Q: The target is an HxlR family transcriptional regulator from Paenibacillus.

Target sequence: MDTNKFKADSRLLFGRWNYDIVKELMNGPKRYSDIKRAVPVTGTTLTDRLRMFEAENLISRHMHPEIPLRVEYALTAKGEALRPMVEAFERWVDQHMDCNE

Starting minibinder sequence: SRKRMLKALLRKVLESLMKKYKDNPPMNAFLKEKLKEVEGASAKDLQKIAEEVMDALLKVAPDEKEHREAHVVLMAIYEMAKDLDEREKAAKKQ

A: All structures and effects on binding here are computed, judged from a predicted interface rather than measured.

Q: The first step combines p.Leu9Phe, p.Glu64Val, p.Glu79Asp and p.Glu86Lys in the binder. What happens?

A: Predicted binding is weaker, so the starting design remains the running best. Neither version can be placed reliably on the target, so contacts cannot explain the loss or single out a mutation.

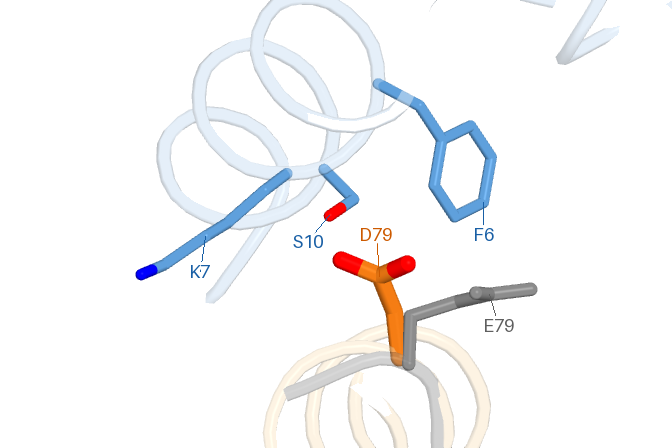
The p.Glu79Asp site, with the old binder laid onto the new pose, shows the old side chain in gray, the new in orange and target Phe6, Lys7 and Ser10 in blue. In every panel, a dashed line is a polar contact in that particular model; only those that persist from model to model count as bonds in the text.

Q: What does p.Lys12Asn do in helix 1?

A: Computed binding stays about the same, and the mutation is left behind. A long, positive side chain becomes shorter and neutral, but the binder's placement is uncertain with either.

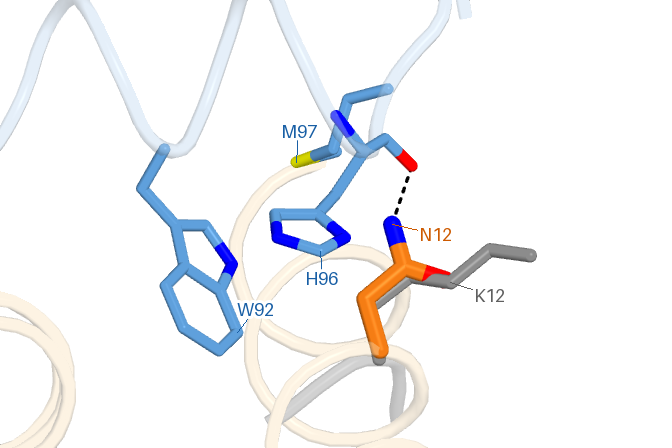
Binder p.Lys12Asn is shown with target Trp92, His96 and Met97.

Q: And p.Arg68Phe, in helix 4?

A: The modelled interaction gets much stronger, making this the running best. The binder now has a well-defined position, with its Phe68 against target Pro84, Met85 and Ala88. That nonpolar patch probably suits an aromatic ring far better than a charged arginine, which is costly to bury.

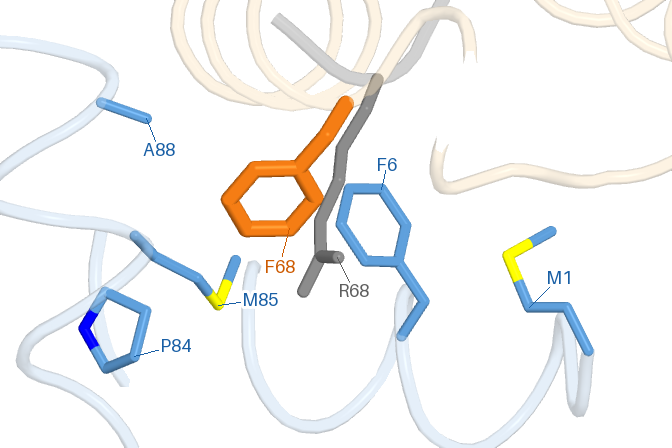
Binder p.Arg68Phe is shown with target Met1, Phe6, Pro84, Met85 and Ala88.

Q: How does p.Lys36Ser in helix 2 fare?

A: Predicted binding is essentially unchanged, so it is not kept. Neither side chain makes lasting contact with the target. Elsewhere, binder Phe68 reaches target Met1 and binder Lys82 nears the similarly charged target Arg11, with no evident net effect.

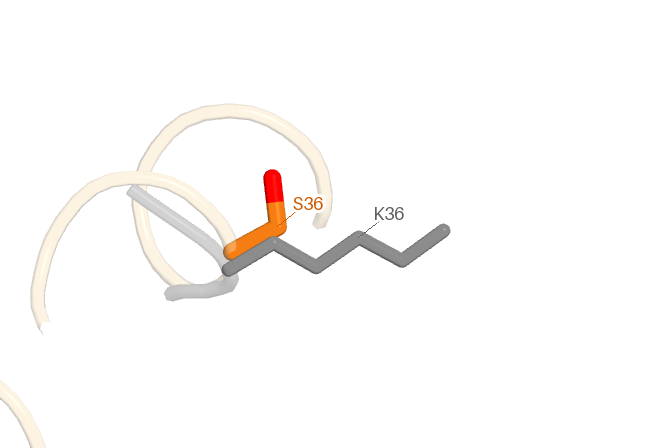
Binder p.Lys36Ser is shown with no target residue close enough to draw.

Q: What about p.Ala8Lys in helix 1 together with p.Glu79Phe in helix 4?

A: The pair is predicted to strengthen binding, and both carry forward. Binder Ala8 only grazes target Met97, whereas the longer lysine rests against it. Binder Phe79 keeps the glutamate's contacts with target Arg11 and Phe14 and adds Ser10. Both may bury more nonpolar surface, but their contributions cannot be separated.

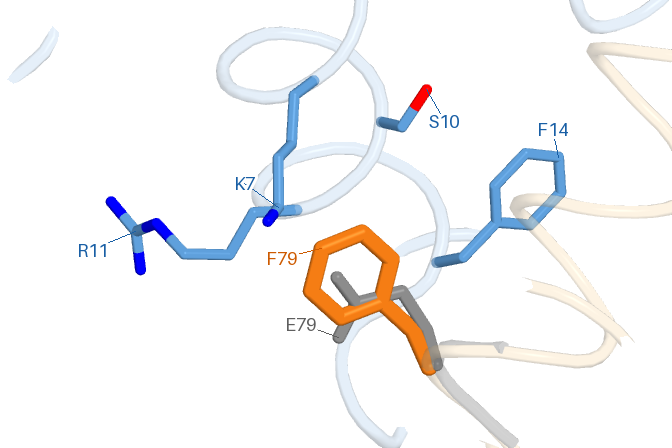
Binder p.Glu79Phe is shown with target Lys7, Ser10, Arg11 and Phe14.

Q: What follows from p.Glu69Pro in helix 4?

A: Computed binding goes down sharply, and the running best stands. Binder Glu69 lies against target Ala88 and forms a salt bridge with Arg91; proline trades both for contact with target Trp92. Binder Phe68 also loses target Pro84 and Met85, and binder Val72 loses that methionine too. Proline lacks a backbone NH and may distort the helix, spreading the damage beyond the missing charge.

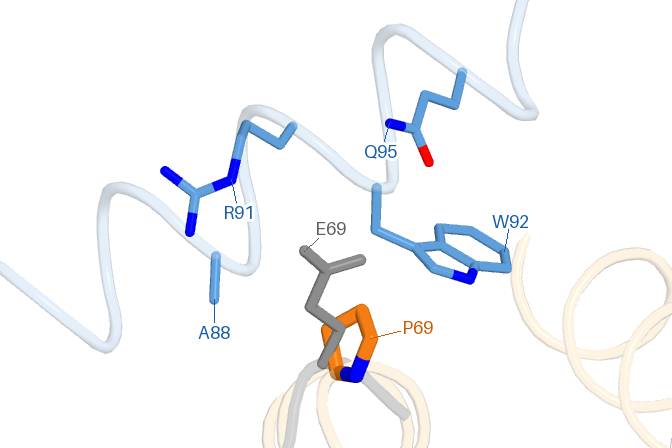
Binder p.Glu69Pro is shown with target Ala88, Arg91, Trp92 and Gln95.

Q: And p.Glu64Ile, in the loop before helix 4?

A: This variant is predicted to bind better and becomes the running best. The glutamate only brushes target Asp2 and Thr3, while isoleucine settles against target Thr3 and Phe6. Nonpolar contact with the ring probably helps, as may removing a negative charge near the aspartate.

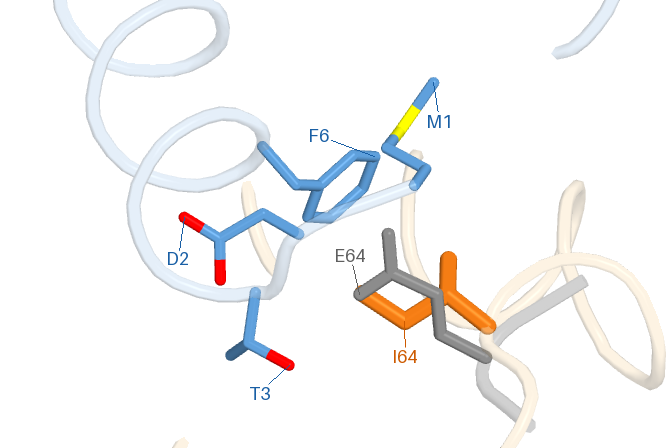
Binder p.Glu64Ile is shown with target Met1, Asp2, Thr3 and Phe6.

Q: What comes of combining p.Leu9Met, p.Gln47Met, p.His67Asn and p.Arg87Glu?

A: Computed binding goes up, and all four join the running best. In helix 1, binder Met9 keeps leucine's contacts with target Trp92 and Met97 and adds Phe89. In helix 4, binder Arg87 sits near the likewise positive target Arg16, whereas Glu87 forms a salt bridge with it. Binder positions 47, in helix 3, and 67, in the loop, make no consistent target contact before or after. Better packing and charge pairing plausibly outweigh binder Lys12 losing target Met97 and binder Val73 losing target Phe89, though no mutation is isolated.

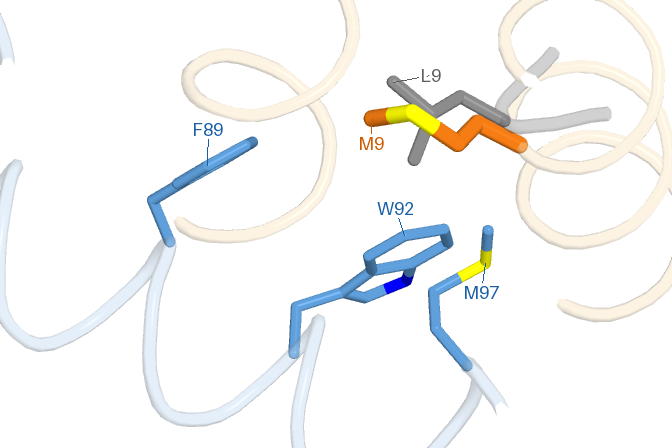
Binder p.Leu9Met is shown with target Phe89, Trp92 and Met97.

Q: How does p.Glu69Phe compare with that design?

A: It is predicted to weaken binding and is dropped. The ring touches target Ala88, Arg91 and Trp92 but cannot reproduce glutamate's salt bridge to Arg91. Taken with the proline result, this suggests that charge pairing matters more here than added packing.

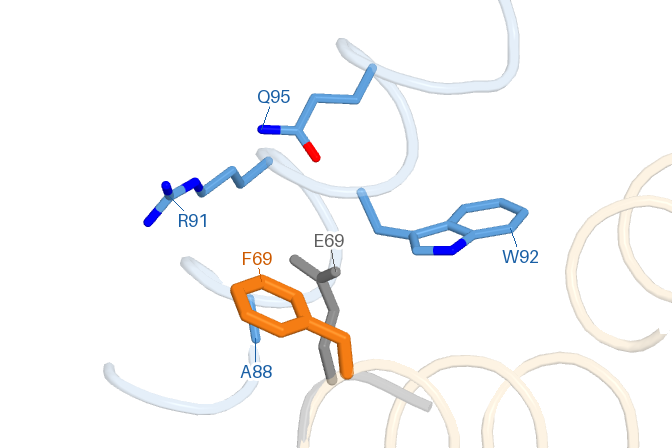
Binder p.Glu69Phe is shown with target Ala88, Arg91, Trp92 and Gln95.

Q: What does p.Lys12Leu change?

A: The modelled interaction is about as strong as before, so lysine stays. Both side chains lie against target Trp92 and His96, suggesting that a hydrocarbon stretch serves here with or without a charge.

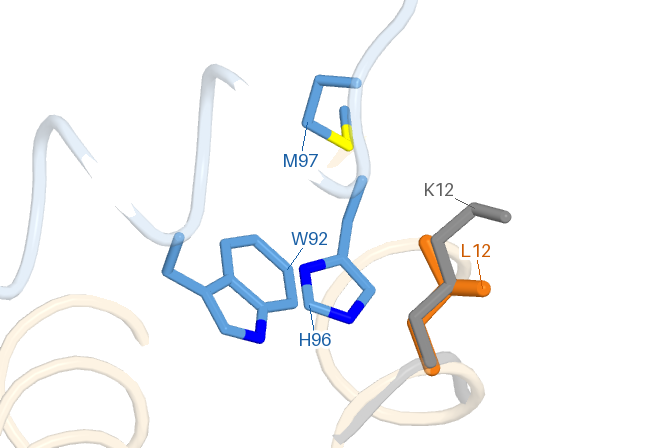
Binder p.Lys12Leu is shown with target Trp92, His96 and Met97.

Q: What about a step with p.Met9Tyr, p.Phe68Gln, p.Ala76Lys and p.Glu87Tyr?

A: Predicted binding is far weaker, and none is kept. Binder Gln68 loses all the phenylalanine's contacts, with target Met1, Phe6, Pro84, Met85 and Ala88. Binder Lys76, in helix 4, reaches target Tyr19 but brings a charge to where alanine fits against target Phe14 and Phe89. Binder Tyr87 gives up the salt bridge to target Arg16, while binder Tyr9 keeps methionine's partners. The lost ring and a charge among aromatic residues are likely causes, but their shares are unknown.

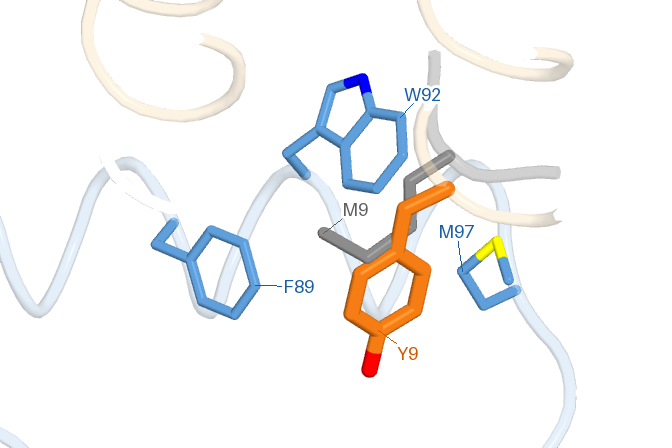
Binder p.Met9Tyr is shown with target Phe89, Trp92 and Met97.

Q: And p.Lys8Glu, p.Leu58Ala, p.Glu69Leu and p.Phe79Val together?

A: The modelled interaction gets weaker, leaving the running best in place. Binder Glu8 still meets target Met97, and Ala58 in the binder's helix 3 loses only a faint touch on target Thr3. Binder Leu69 contacts target Ala88 and Trp92 without the bridge to Arg91, and binder Val79 no longer reaches target Ser10. Binder Met75 exchanges target Phe6 for Arg11, and binder Asp83 and Glu87 lose packing against target Arg16. The changes at 69 and 79 are plausible causes, though neither is isolated.

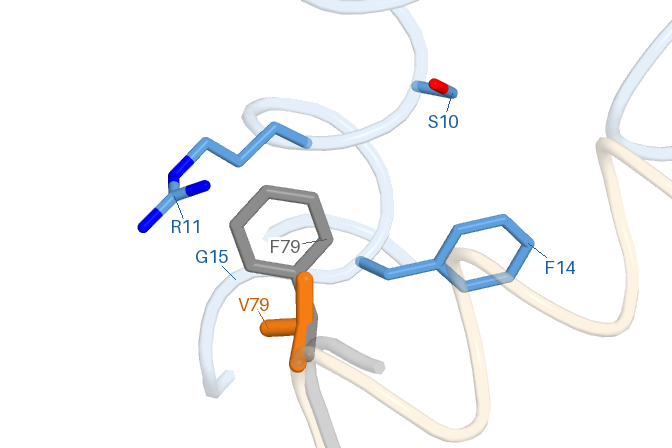
Binder p.Phe79Val is shown with target Ser10, Arg11, Phe14 and Gly15.

Q: What does p.Lys36Ser do on the present running best?

A: Again computed binding hardly moves, and it is not adopted. Neither residue engages the target consistently. Binder Ile64 loses a contact with target Met1 at no apparent cost.

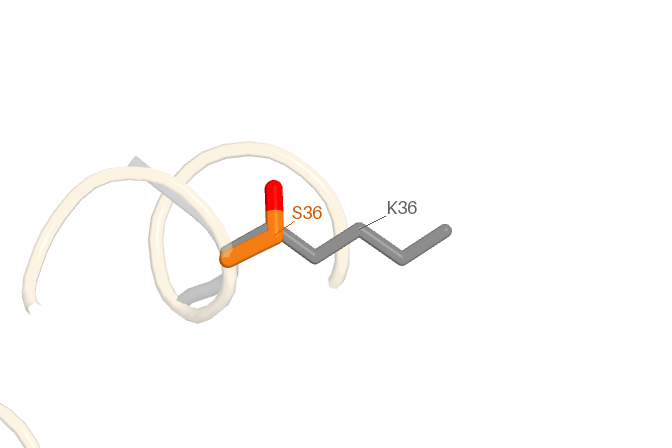
Binder p.Lys36Ser appears with no target residue within drawing range.

Q: How about p.Val13Ser in helix 1?

A: It is predicted to bind about equally well, and valine stays. Valine sits against target Trp92, which serine only skims. That contact may be dispensable because other binder residues also cover the tryptophan.

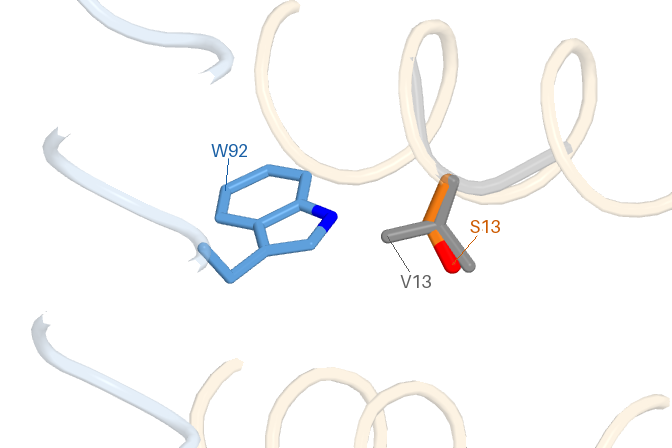
Binder p.Val13Ser is shown with target Trp92.

Q: What happens with p.Met75His and p.Phe79Leu, both in helix 4?

A: This variant is predicted to bind worse and is set aside. Binder His75 keeps methionine's contacts with target Phe6, Lys7 and Ser10, adding a hydrogen bond to the serine. Binder Leu79 retains target Arg11 but loses Ser10 and Phe14, and binder Glu87 loses packing against target Arg16. As with valine, a smaller residue at 79 may cover this surface less well, although the more polar histidine could also contribute.

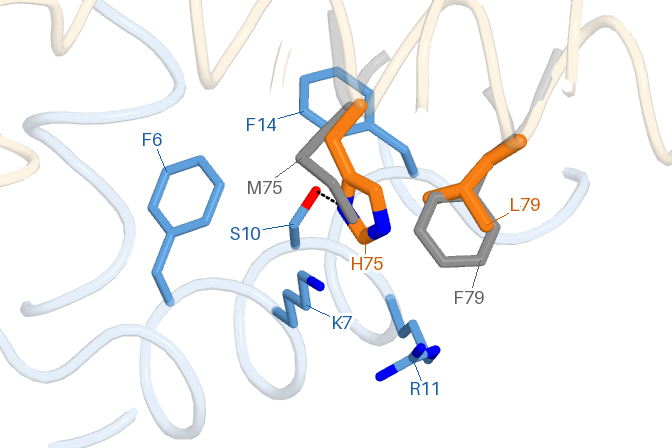
Binder p.Met75His and p.Phe79Leu are shown with target Phe6, Lys7, Ser10, Arg11 and Phe14.

Q: And p.Asp85Tyr, further along helix 4?

A: Predicted binding holds roughly level, so the running best is unchanged. Neither residue has a stable partner on the target, which probably leaves the ring nothing to add.

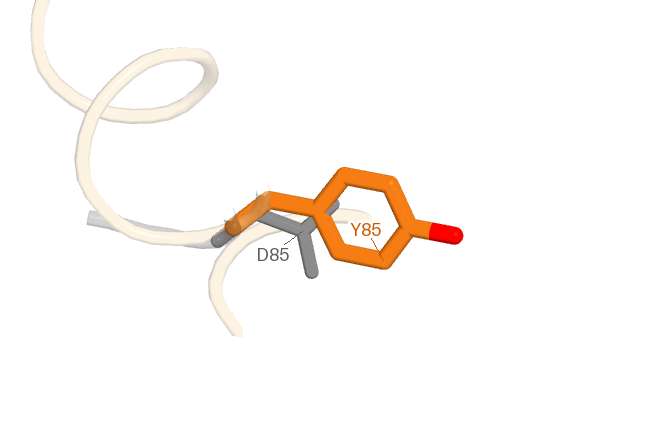
Binder p.Asp85Tyr is shown with no target residue near enough to draw.

Q: What is the effect of p.Glu87Val?

A: Computed binding is much the same, and glutamate stays. Valine loses the salt bridge to target Arg16 and scarcely reaches it, but binder Asp83 forms a bridge instead, which may compensate.

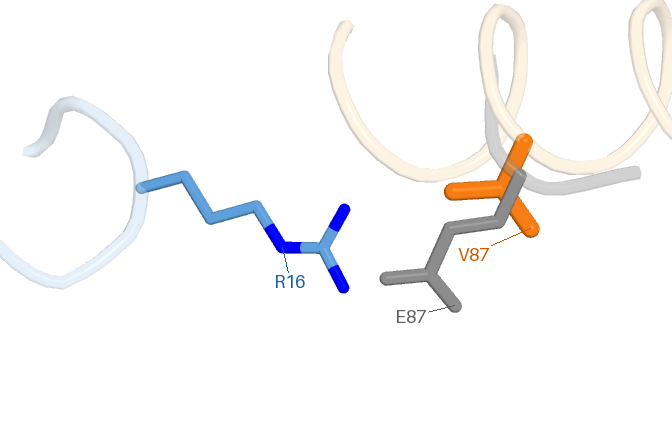
Binder p.Glu87Val is shown with target Arg16.

Q: Which design comes out best overall?

A: The one carrying p.Ala8Lys, p.Leu9Met, p.Gln47Met, p.Glu64Ile, p.His67Asn, p.Arg68Phe, p.Glu79Phe and p.Arg87Glu. It is predicted to bind far better than the start, with a confidently modelled interface.

Final sequence: SRKRMLKKMLRKVLESLMKKYKDNPPMNAFLKEKLKEVEGASAKDLMKIAEEVMDALLKVAPDIKENFEAHVVLMAIYFMAKDLDEEEKAAKKQ

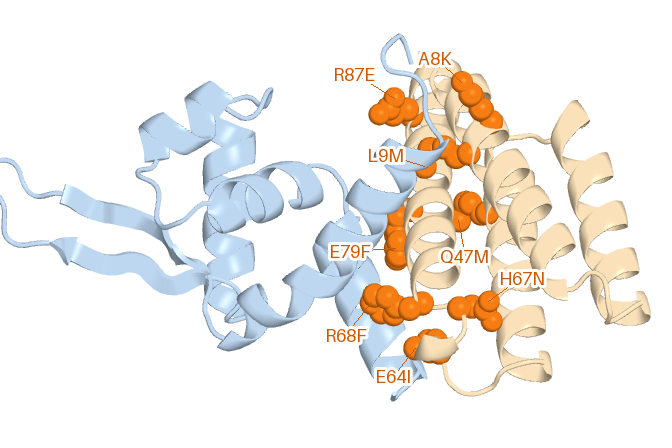
The whole final complex shows the target in pale blue and the binder in pale orange, with side chains that differ from the start as orange spheres.

Q: What does this target want from a binder?

A: The predictions favor a largely nonpolar face on binder helix 4, supported by helix 1. The clearest preference is phenylalanine at binder position 68, against target Met1, Phe6, Pro84, Met85 and Ala88, along with a nonpolar residue such as isoleucine at 64. Combined mutations suggest, less firmly, an aromatic ring at binder 79 against target Phe14, a small uncharged residue at binder 76, and long side chains at binder 8 and 9 near target Met97.

They also favor acidic partners for the target's arginines: binder Glu69 for target Arg91, and apparently either binder Glu87 or Asp83 for target Arg16. Binder positions 12, 13, 36 and 85 tolerate the substitutions tried. The predictions argue against a charged or polar residue at binder 68 and against replacing binder Glu69, especially with proline. More tentatively, they disfavor lysine at binder 76 and smaller side chains at 79.